Interviewer: The target is a putative response regulator receiver domain from Nitrososphaeria: MRLDSVLSDQTKNTSSNNNQNRLMIVDDETDLLFVYKKALELTGMEIFTFDSPDLAFKEFIENSEKYSLLLTDMRMPSMNGYELINKVKAIRPEIKIILISAYNITQDEINRNLDPTSKIDGLICKPIGLERLREIINECLIMNN

The starting design is a 74-residue minibinder: MTKKEVLDELLEIVKDYFREHGPSASVAIKAIKTHFGKEAAKEFEKIIKGKELNEEILEKDFDELWERQIKPNQ

A model of the two together, with the target as the first chain:
Amino acid sequence: MRLDSVLSDQTKNTSSNNNQNRLMIVDDETDLLFVYKKALELTGMEIFTFDSPDLAFKEFIENSEKYSLLLTDMRMPSMNGYELINKVKAIRPEIKIILISAYNITQDEINRNLDPTSKIDGLICKPIGLERLREIINECLIMNN
Amino acid sequence: MTKKEVLDELLEIVKDYFREHGPSASVAIKAIKTHFGKEAAKEFEKIIKGKELNEEILEKDFDELWERQIKPNQ
Repeated sequence: MRLDSVLSDQTKNTSSNNNQNRLMIVDDETDLLFVYKKALELTGMEIFTFDSPDLAFKEFIENSEKYSLLLTDMRMPSMNGYELINKVKAIRPEIKIILISAYNITQDEINRNLDPTSKIDGLICKPIGLERLREIINECLIMNN
Repeated sequence: MTKKEVLDELLEIVKDYFREHGPSASVAIKAIKTHFGKEAAKEFEKIIKGKELNEEILEKDFDELWERQIKPNQ
């Protein structure tokens, strides 16, 4: 049941060691969330998607200890990816962060927009292949790049 | 995974979307743009222009996108 042909609610997420096995994905384009969720289910993580950064943060406040990774788009209405990262890191500094952008973000832009303690574990410029995206996520969670 | 394998995976995901939510050219275009870039998305828009899009036709349109834009030059 763990392989692609056997993926289901019966997939072996080892509950005793998986209290922090949730991946939060935030992108205001709801259609893209469907694609990300389908592609990333193969990682074995519980995937929670939000098309509102405000709702994502509300969920995070209530369940922060259960999340190991935030994958966020940079440009969103109401609250951009930098603002969301700063808010999330203020609650749980050890959470892994991957920021996805349609353009190359410079270090100067990061320095201007992220709090000094809000470090990003991955920065992705679109386009990004689905296999490479999964590789980056696994590297962030397992190897602490 | 090769570019062809990534495109095939994306096709299956978009087919899943069509089954769950109905046909959507917008989803297919956005998915292609995100994972293959703006030029691939523009070419796909040309391929599907004036067509009714459904699960069966989607496969042919993805094959044409491969041949016209994504396949490496020989």

Where do they meet?

Designer: The binder's first two helices cover the target's helical stretch from Asp31 to Ala39 and its segment from Lys126 to Arg134. Hydrophobic Phe34, Val35 and Leu130 lie among charged target residues. All structures and outcomes here are a model's predictions, plausible but untested. Each design is compared with the reference, the best binder so far.

Interviewer: What does p.Asp8Glu do in the binder's first helix?

Designer: Asp8 has no steady target contact. The replacement is predicted to be beneficial and enters the reference. Glu8 makes no steady contact either, but binder Val6 now meets target Leu130. Glutamate's greater helix propensity may help.

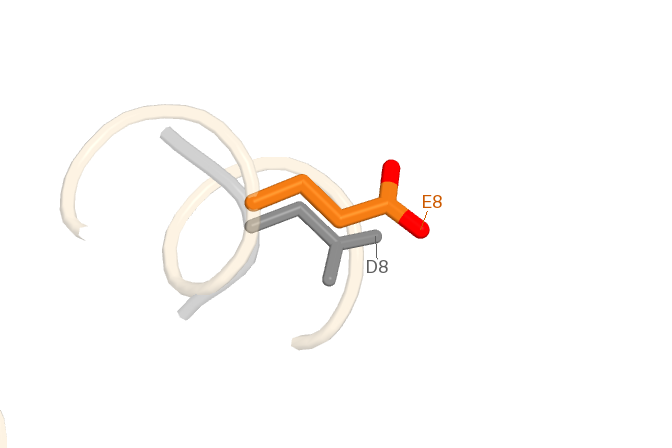
The site of p.Asp8Glu, with no target residue near enough to draw; close-ups show old side chains in gray, new ones in orange and target residues in blue. Throughout, dashed lines are the polar contacts of just the one model drawn; the text goes by what most predictions agree on, which may be fewer bonds.

Interviewer: And p.Tyr17Phe/p.Val27Tyr?

Designer: Binder Tyr17 hydrogen-bonds to target Asp31 and lies against it and Phe34, while binder Val27 touches Asp31. This design is predicted to bind far worse, with no reliable placement on the target. The lost hydroxyl at 17 or the bulky polar ring at 27 could be responsible.

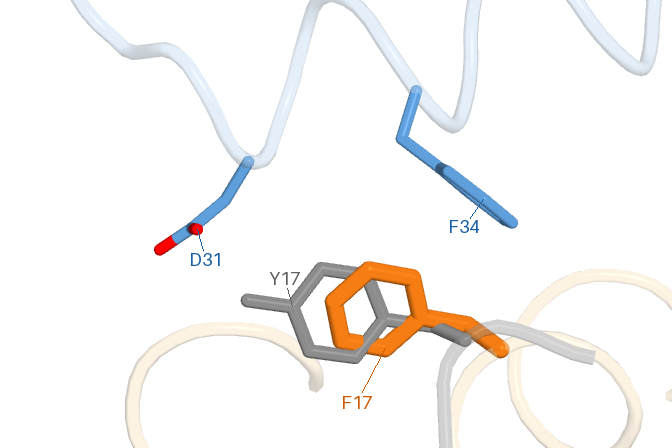
p.Tyr17Phe overlaid on the reference pose, with target Asp31 and Phe34.

Interviewer: What about p.Glu9Asp/p.Glu20Tyr?

Designer: Binder Glu9 touches target Leu130 and forms a salt bridge with Arg134; Glu20 does likewise with target Phe34 and Lys38. The pair is predicted to weaken binding greatly, leaving the binding mode uncertain. Shortening one acid and removing the other may disturb both bridges.

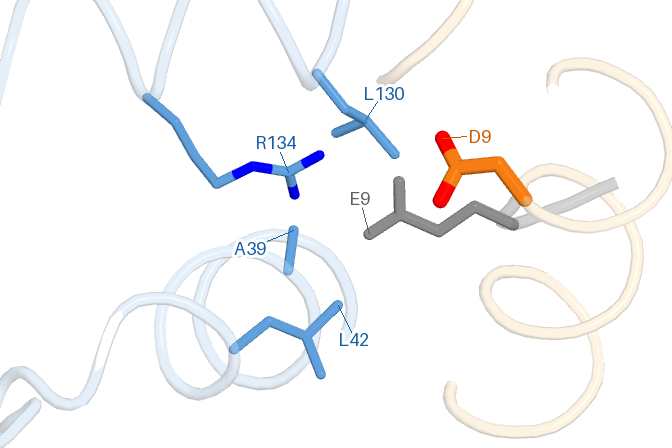
p.Glu9Asp overlaid on the reference pose, with target Ala39, Leu42, Leu130 and Arg134.

Interviewer: How does p.Val6Glu/p.Glu45Lys fare?

Designer: Binder Val6 rests on target Leu130, and Glu45, in the third helix, has no lasting contact. The design is predicted to bind better, so both replacements stay. Glu6 only grazes target Gly129, Leu130 and Glu131, and Lys45 gains no partner. An acid might suit the exposed backbone amides where that target helix begins, but neither replacement can be credited alone.

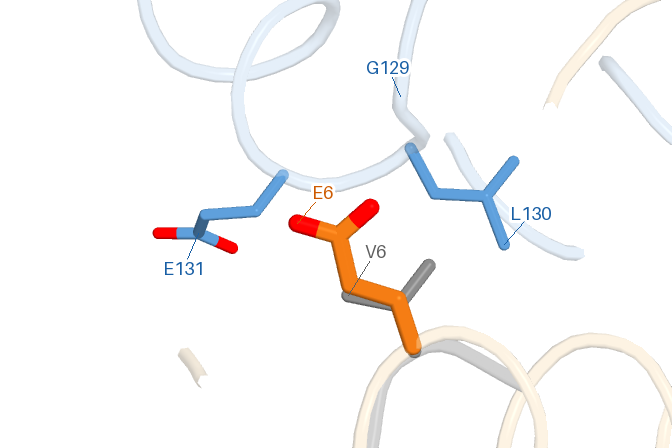
p.Val6Glu with target Gly129, Leu130 and Glu131.

Interviewer: What happens with p.Met1Arg/p.Glu20Arg?

Designer: Binder Met1 touches target Glu131, and Glu20 pairs with target Lys38. The predicted effect is strongly deleterious. The arginines still touch target Glu131 and Phe34, but Arg1 sits near target Arg134 and Arg20 near Lys38. Repulsion and the lost salt bridge are likely causes.

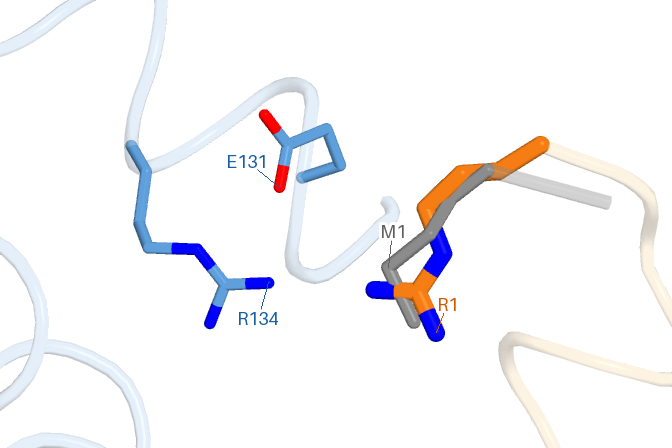
p.Met1Arg with target Glu131 and Arg134.

Interviewer: And p.Arg19Lys/p.Gln69Tyr?

Designer: Neither binder residue, in the first and fourth helices respectively, steadily touches the target. The pair is predicted to be neutral and is not kept. The new side chains also stay out of the interface, which probably explains it.

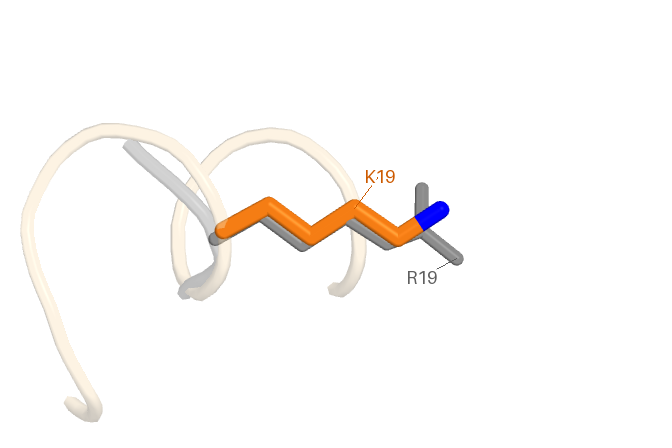
The site of p.Arg19Lys, with no target residue near enough to draw.

Interviewer: What does p.Asp16Glu do?

Designer: Binder Asp16 lies against target Phe34. Predicted binding is about the same, so the reference stands. Glu16 keeps that contact and forms a salt bridge with target Lys38, while binder Glu6 hydrogen-bonds to the backbone of target Leu130. Perhaps Lys38, already paired with binder Glu20, gains little from another acid.

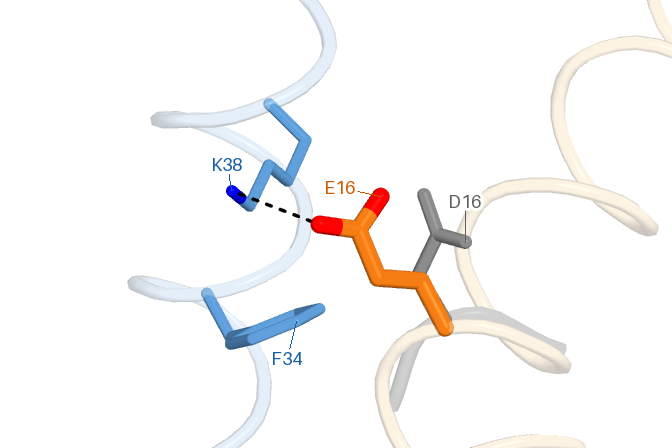
p.Asp16Glu with target Phe34 and Lys38.

Interviewer: How about p.Leu10Arg/p.His21Gln?

Designer: Binder Leu10 sits against target Leu130, and His21 against target Phe34. Binding is predicted to be much weaker, and no dependable complex emerges. A charge in a hydrophobic spot could be costly, as could losing the ring beside Phe34.

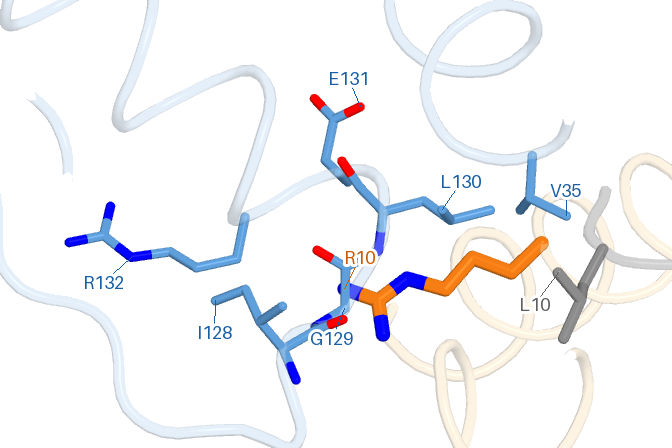
p.Leu10Arg overlaid on the reference pose, with target Val35 and Ile128 through Arg132.

Interviewer: What if p.Asp16Glu is combined as p.Asp16Glu/p.His35Leu?

Designer: Binder Asp16 touches target Phe34. Binder His35, in the second helix, touches target Tyr36 and Leu130 and hydrogen-bonds to the Ile128 backbone. The combination is predicted to be neutral and is set aside. Glu16 again reaches Lys38, while Leu35 retains only Leu130, which binder Leu10 stops touching. Binder Ser26 gains a hydrogen bond to target Asp31, and binder Thr34 meets target Leu32. These gains may offset the losses, so the histidine's bond appears dispensable here.

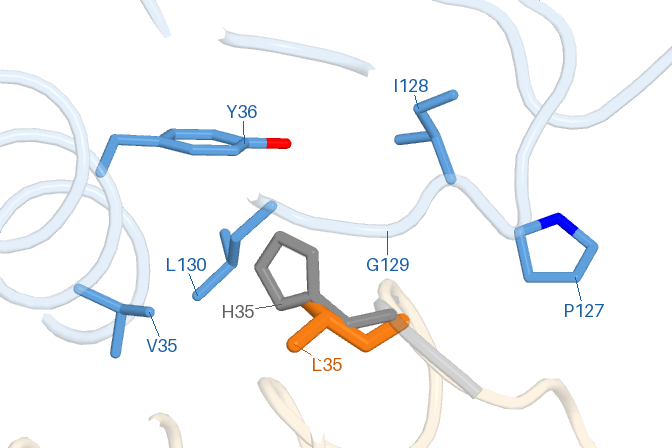
p.His35Leu with target Val35, Tyr36 and Pro127 through Leu130.

Interviewer: And p.Glu6Asn/p.Leu10Ile?

Designer: Binder Glu6 brushes target Gly129 through Glu131, and Leu10 contacts target Leu130. This design is predicted to bind worse. Yet Asn6 touches Gly129 and hydrogen-bonds to the Leu130 backbone, and Ile10 still meets Leu130. The contacts do not explain the loss, though both new residues generally favor helices less.

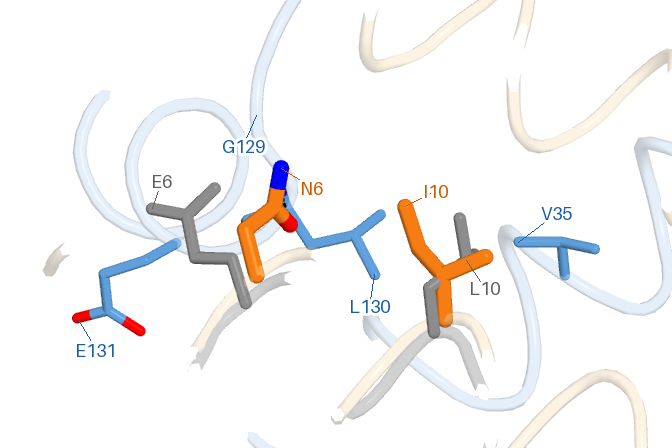
p.Glu6Asn/p.Leu10Ile with target Val35, Gly129, Leu130 and Glu131.

Interviewer: What comes of p.Met1Ile/p.Tyr17Phe?

Designer: Binder Met1 touches target Glu131; Tyr17 contacts target Phe34 and hydrogen-bonds to Asp31. Predicted binding hardly changes, and the reference stays. Ile1 and Phe17 keep the packing, without the hydrogen bond. The hydroxyl thus seems optional, which points toward Tyr27 as the trouble in p.Tyr17Phe/p.Val27Tyr.

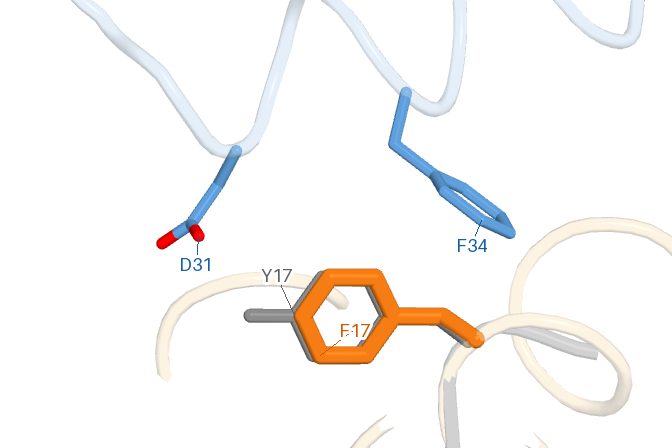
p.Tyr17Phe with target Asp31 and Phe34.

Interviewer: What about p.Ile13Val/p.Glu20Phe?

Designer: Binder Ile13 nestles among target Phe34, Val35, Lys38 and Ala39, and Glu20 bridges to Lys38. The pair is predicted to be highly deleterious. Val13 reaches only Val35 and Lys38, Phe20 touches Phe34 but cannot form the bridge, and binder Leu10 loses target Leu130. Every design lacking Glu20 has fared badly, suggesting its charge matters, although each carries another replacement.

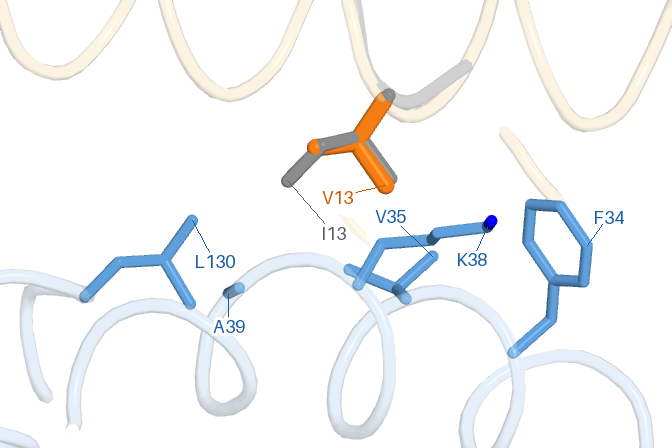
p.Ile13Val with target Phe34, Val35, Lys38, Ala39 and Leu130.

Interviewer: And p.Glu6Tyr alone?

Designer: Binder Glu6 lightly contacts target Gly129 through Glu131. Tyrosine is predicted to weaken binding sharply, leaving no trustworthy pose. Since valine, glutamate and asparagine all allow a complex, the ring may be too bulky this near the target backbone.

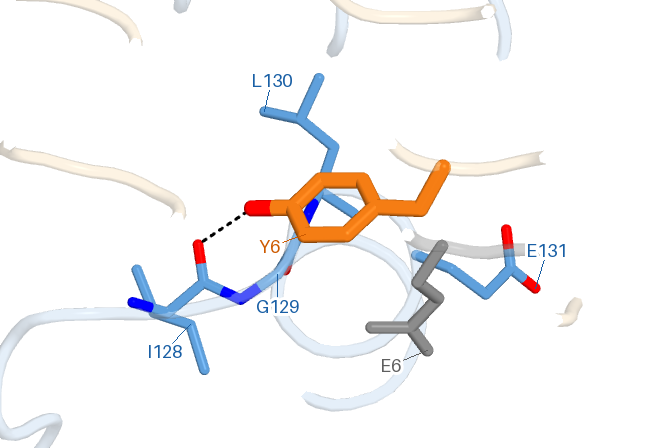
p.Glu6Tyr overlaid on the reference pose, with target Ile128 through Glu131.

Interviewer: How does p.Val27Phe/p.Phe36Met fare?

Designer: In the binder's second helix, Val27 touches target Asp31, and Phe36 skims target Pro127. The pair is predicted to strengthen binding and joins the reference. Phe27 spans target Asp31, Phe34 and Val35, while Met36 still only skims Pro127. Binder Thr34 gains target Leu32 and binder His35 gains target Val35, though binder Leu10 loses Leu130. Wider hydrophobic coverage by Phe27 is a plausible reason, but Met36 may contribute.

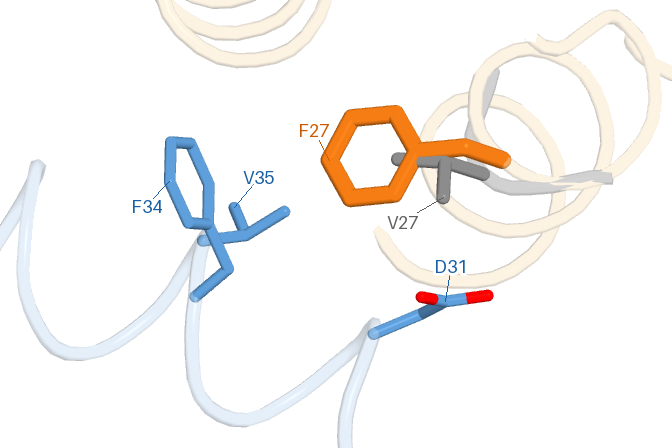
p.Val27Phe with target Asp31, Phe34 and Val35.

Interviewer: And p.Phe27Tyr/p.Thr34Ser?

Designer: Binder Phe27 covers target Asp31, Phe34 and Val35. Binder Thr34 touches target Leu32 and Lys126, and its backbone hydrogen-bonds to that of Ile128. The design is predicted to bind much worse. Tyr27 loses target Phe34, and Ser34 loses Lys126 while keeping the backbone bond. Both designs with Tyr27 fare badly, so its hydroxyl may suit this patch poorly, but the missing threonine methyl could also matter.

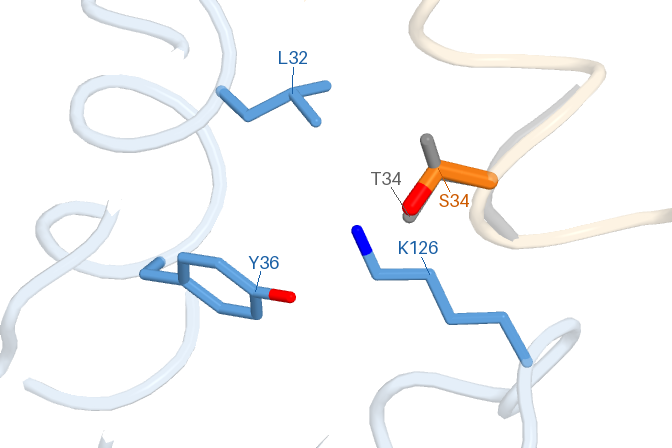
p.Thr34Ser with target Leu32, Tyr36 and Lys126.

Interviewer: What does p.Glu9Asp/p.Ile13Val do?

Designer: Binder Glu9 meets target Leu130 and Arg134; Ile13 meets target Phe34, Val35, Lys38 and Ala39. Together the replacements are predicted to be deleterious. Asp9 keeps the Arg134 bridge but loses Leu130 and lies near the like charge of target Glu131. Val13 loses Ala39, and binder Tyr17 loses its bond to target Asp31. Shorter side chains probably fit less snugly, despite new hydrogen bonds from binder Glu6 to the target backbone. The drop is smaller than when either accompanies a replacement of Glu20, again implicating that acid.

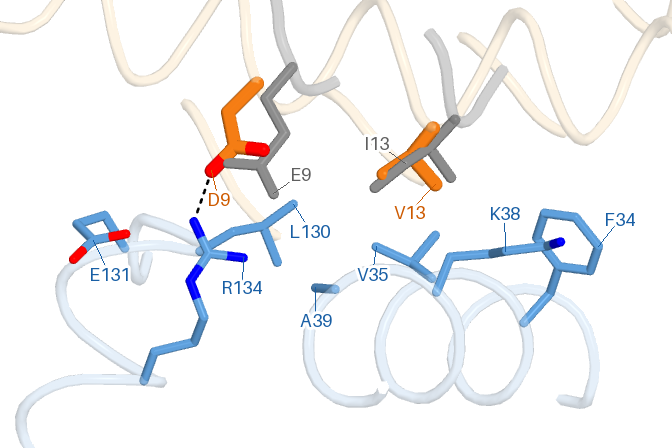
p.Glu9Asp/p.Ile13Val with target Phe34, Val35, Lys38, Ala39, Leu130, Glu131 and Arg134.

Interviewer: Which design is best overall?

Designer: The one carrying p.Val6Glu/p.Asp8Glu/p.Val27Phe/p.Phe36Met/p.Glu45Lys. It is predicted to bind far better than the start, with a confidently modelled interface.

Its sequence is: MTKKEELEELLEIVKDYFREHGPSASFAIKAIKTHMGKEAAKEFKKIIKGKELNEEILEKDFDELWERQIKPNQ

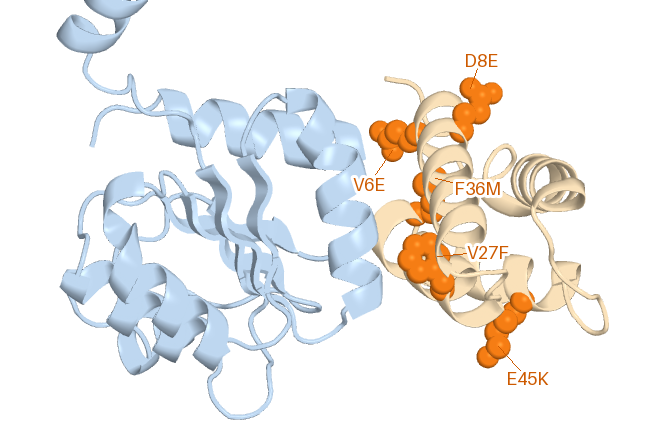
The whole final complex, with the target pale blue, the binder pale orange and side chains differing from the start as orange spheres.

Interviewer: So what does this target want from a binder?

Designer: The predictions favor hydrophobic coverage of target Phe34 and Val35, using isoleucine at binder position 13, phenylalanine at 27 and an aromatic ring at 17, with His21 alongside. Around that patch they favor complementary charges: binder Glu9 for target Arg134, Glu20 for Lys38 and Lys30 for Asp31. Binder Thr34 holds the target's Ile128 backbone, and histidine or leucine at binder 35 covers target Leu130.

They disfavor tyrosine at binder 6 and, less certainly because the replacements come in pairs, tyrosine at 27, arginine at 1 or 10, shorter side chains at 9, 13 or 34, and losing the acid at 20. An extra salt bridge or hydrogen bond does not by itself ensure better predicted binding.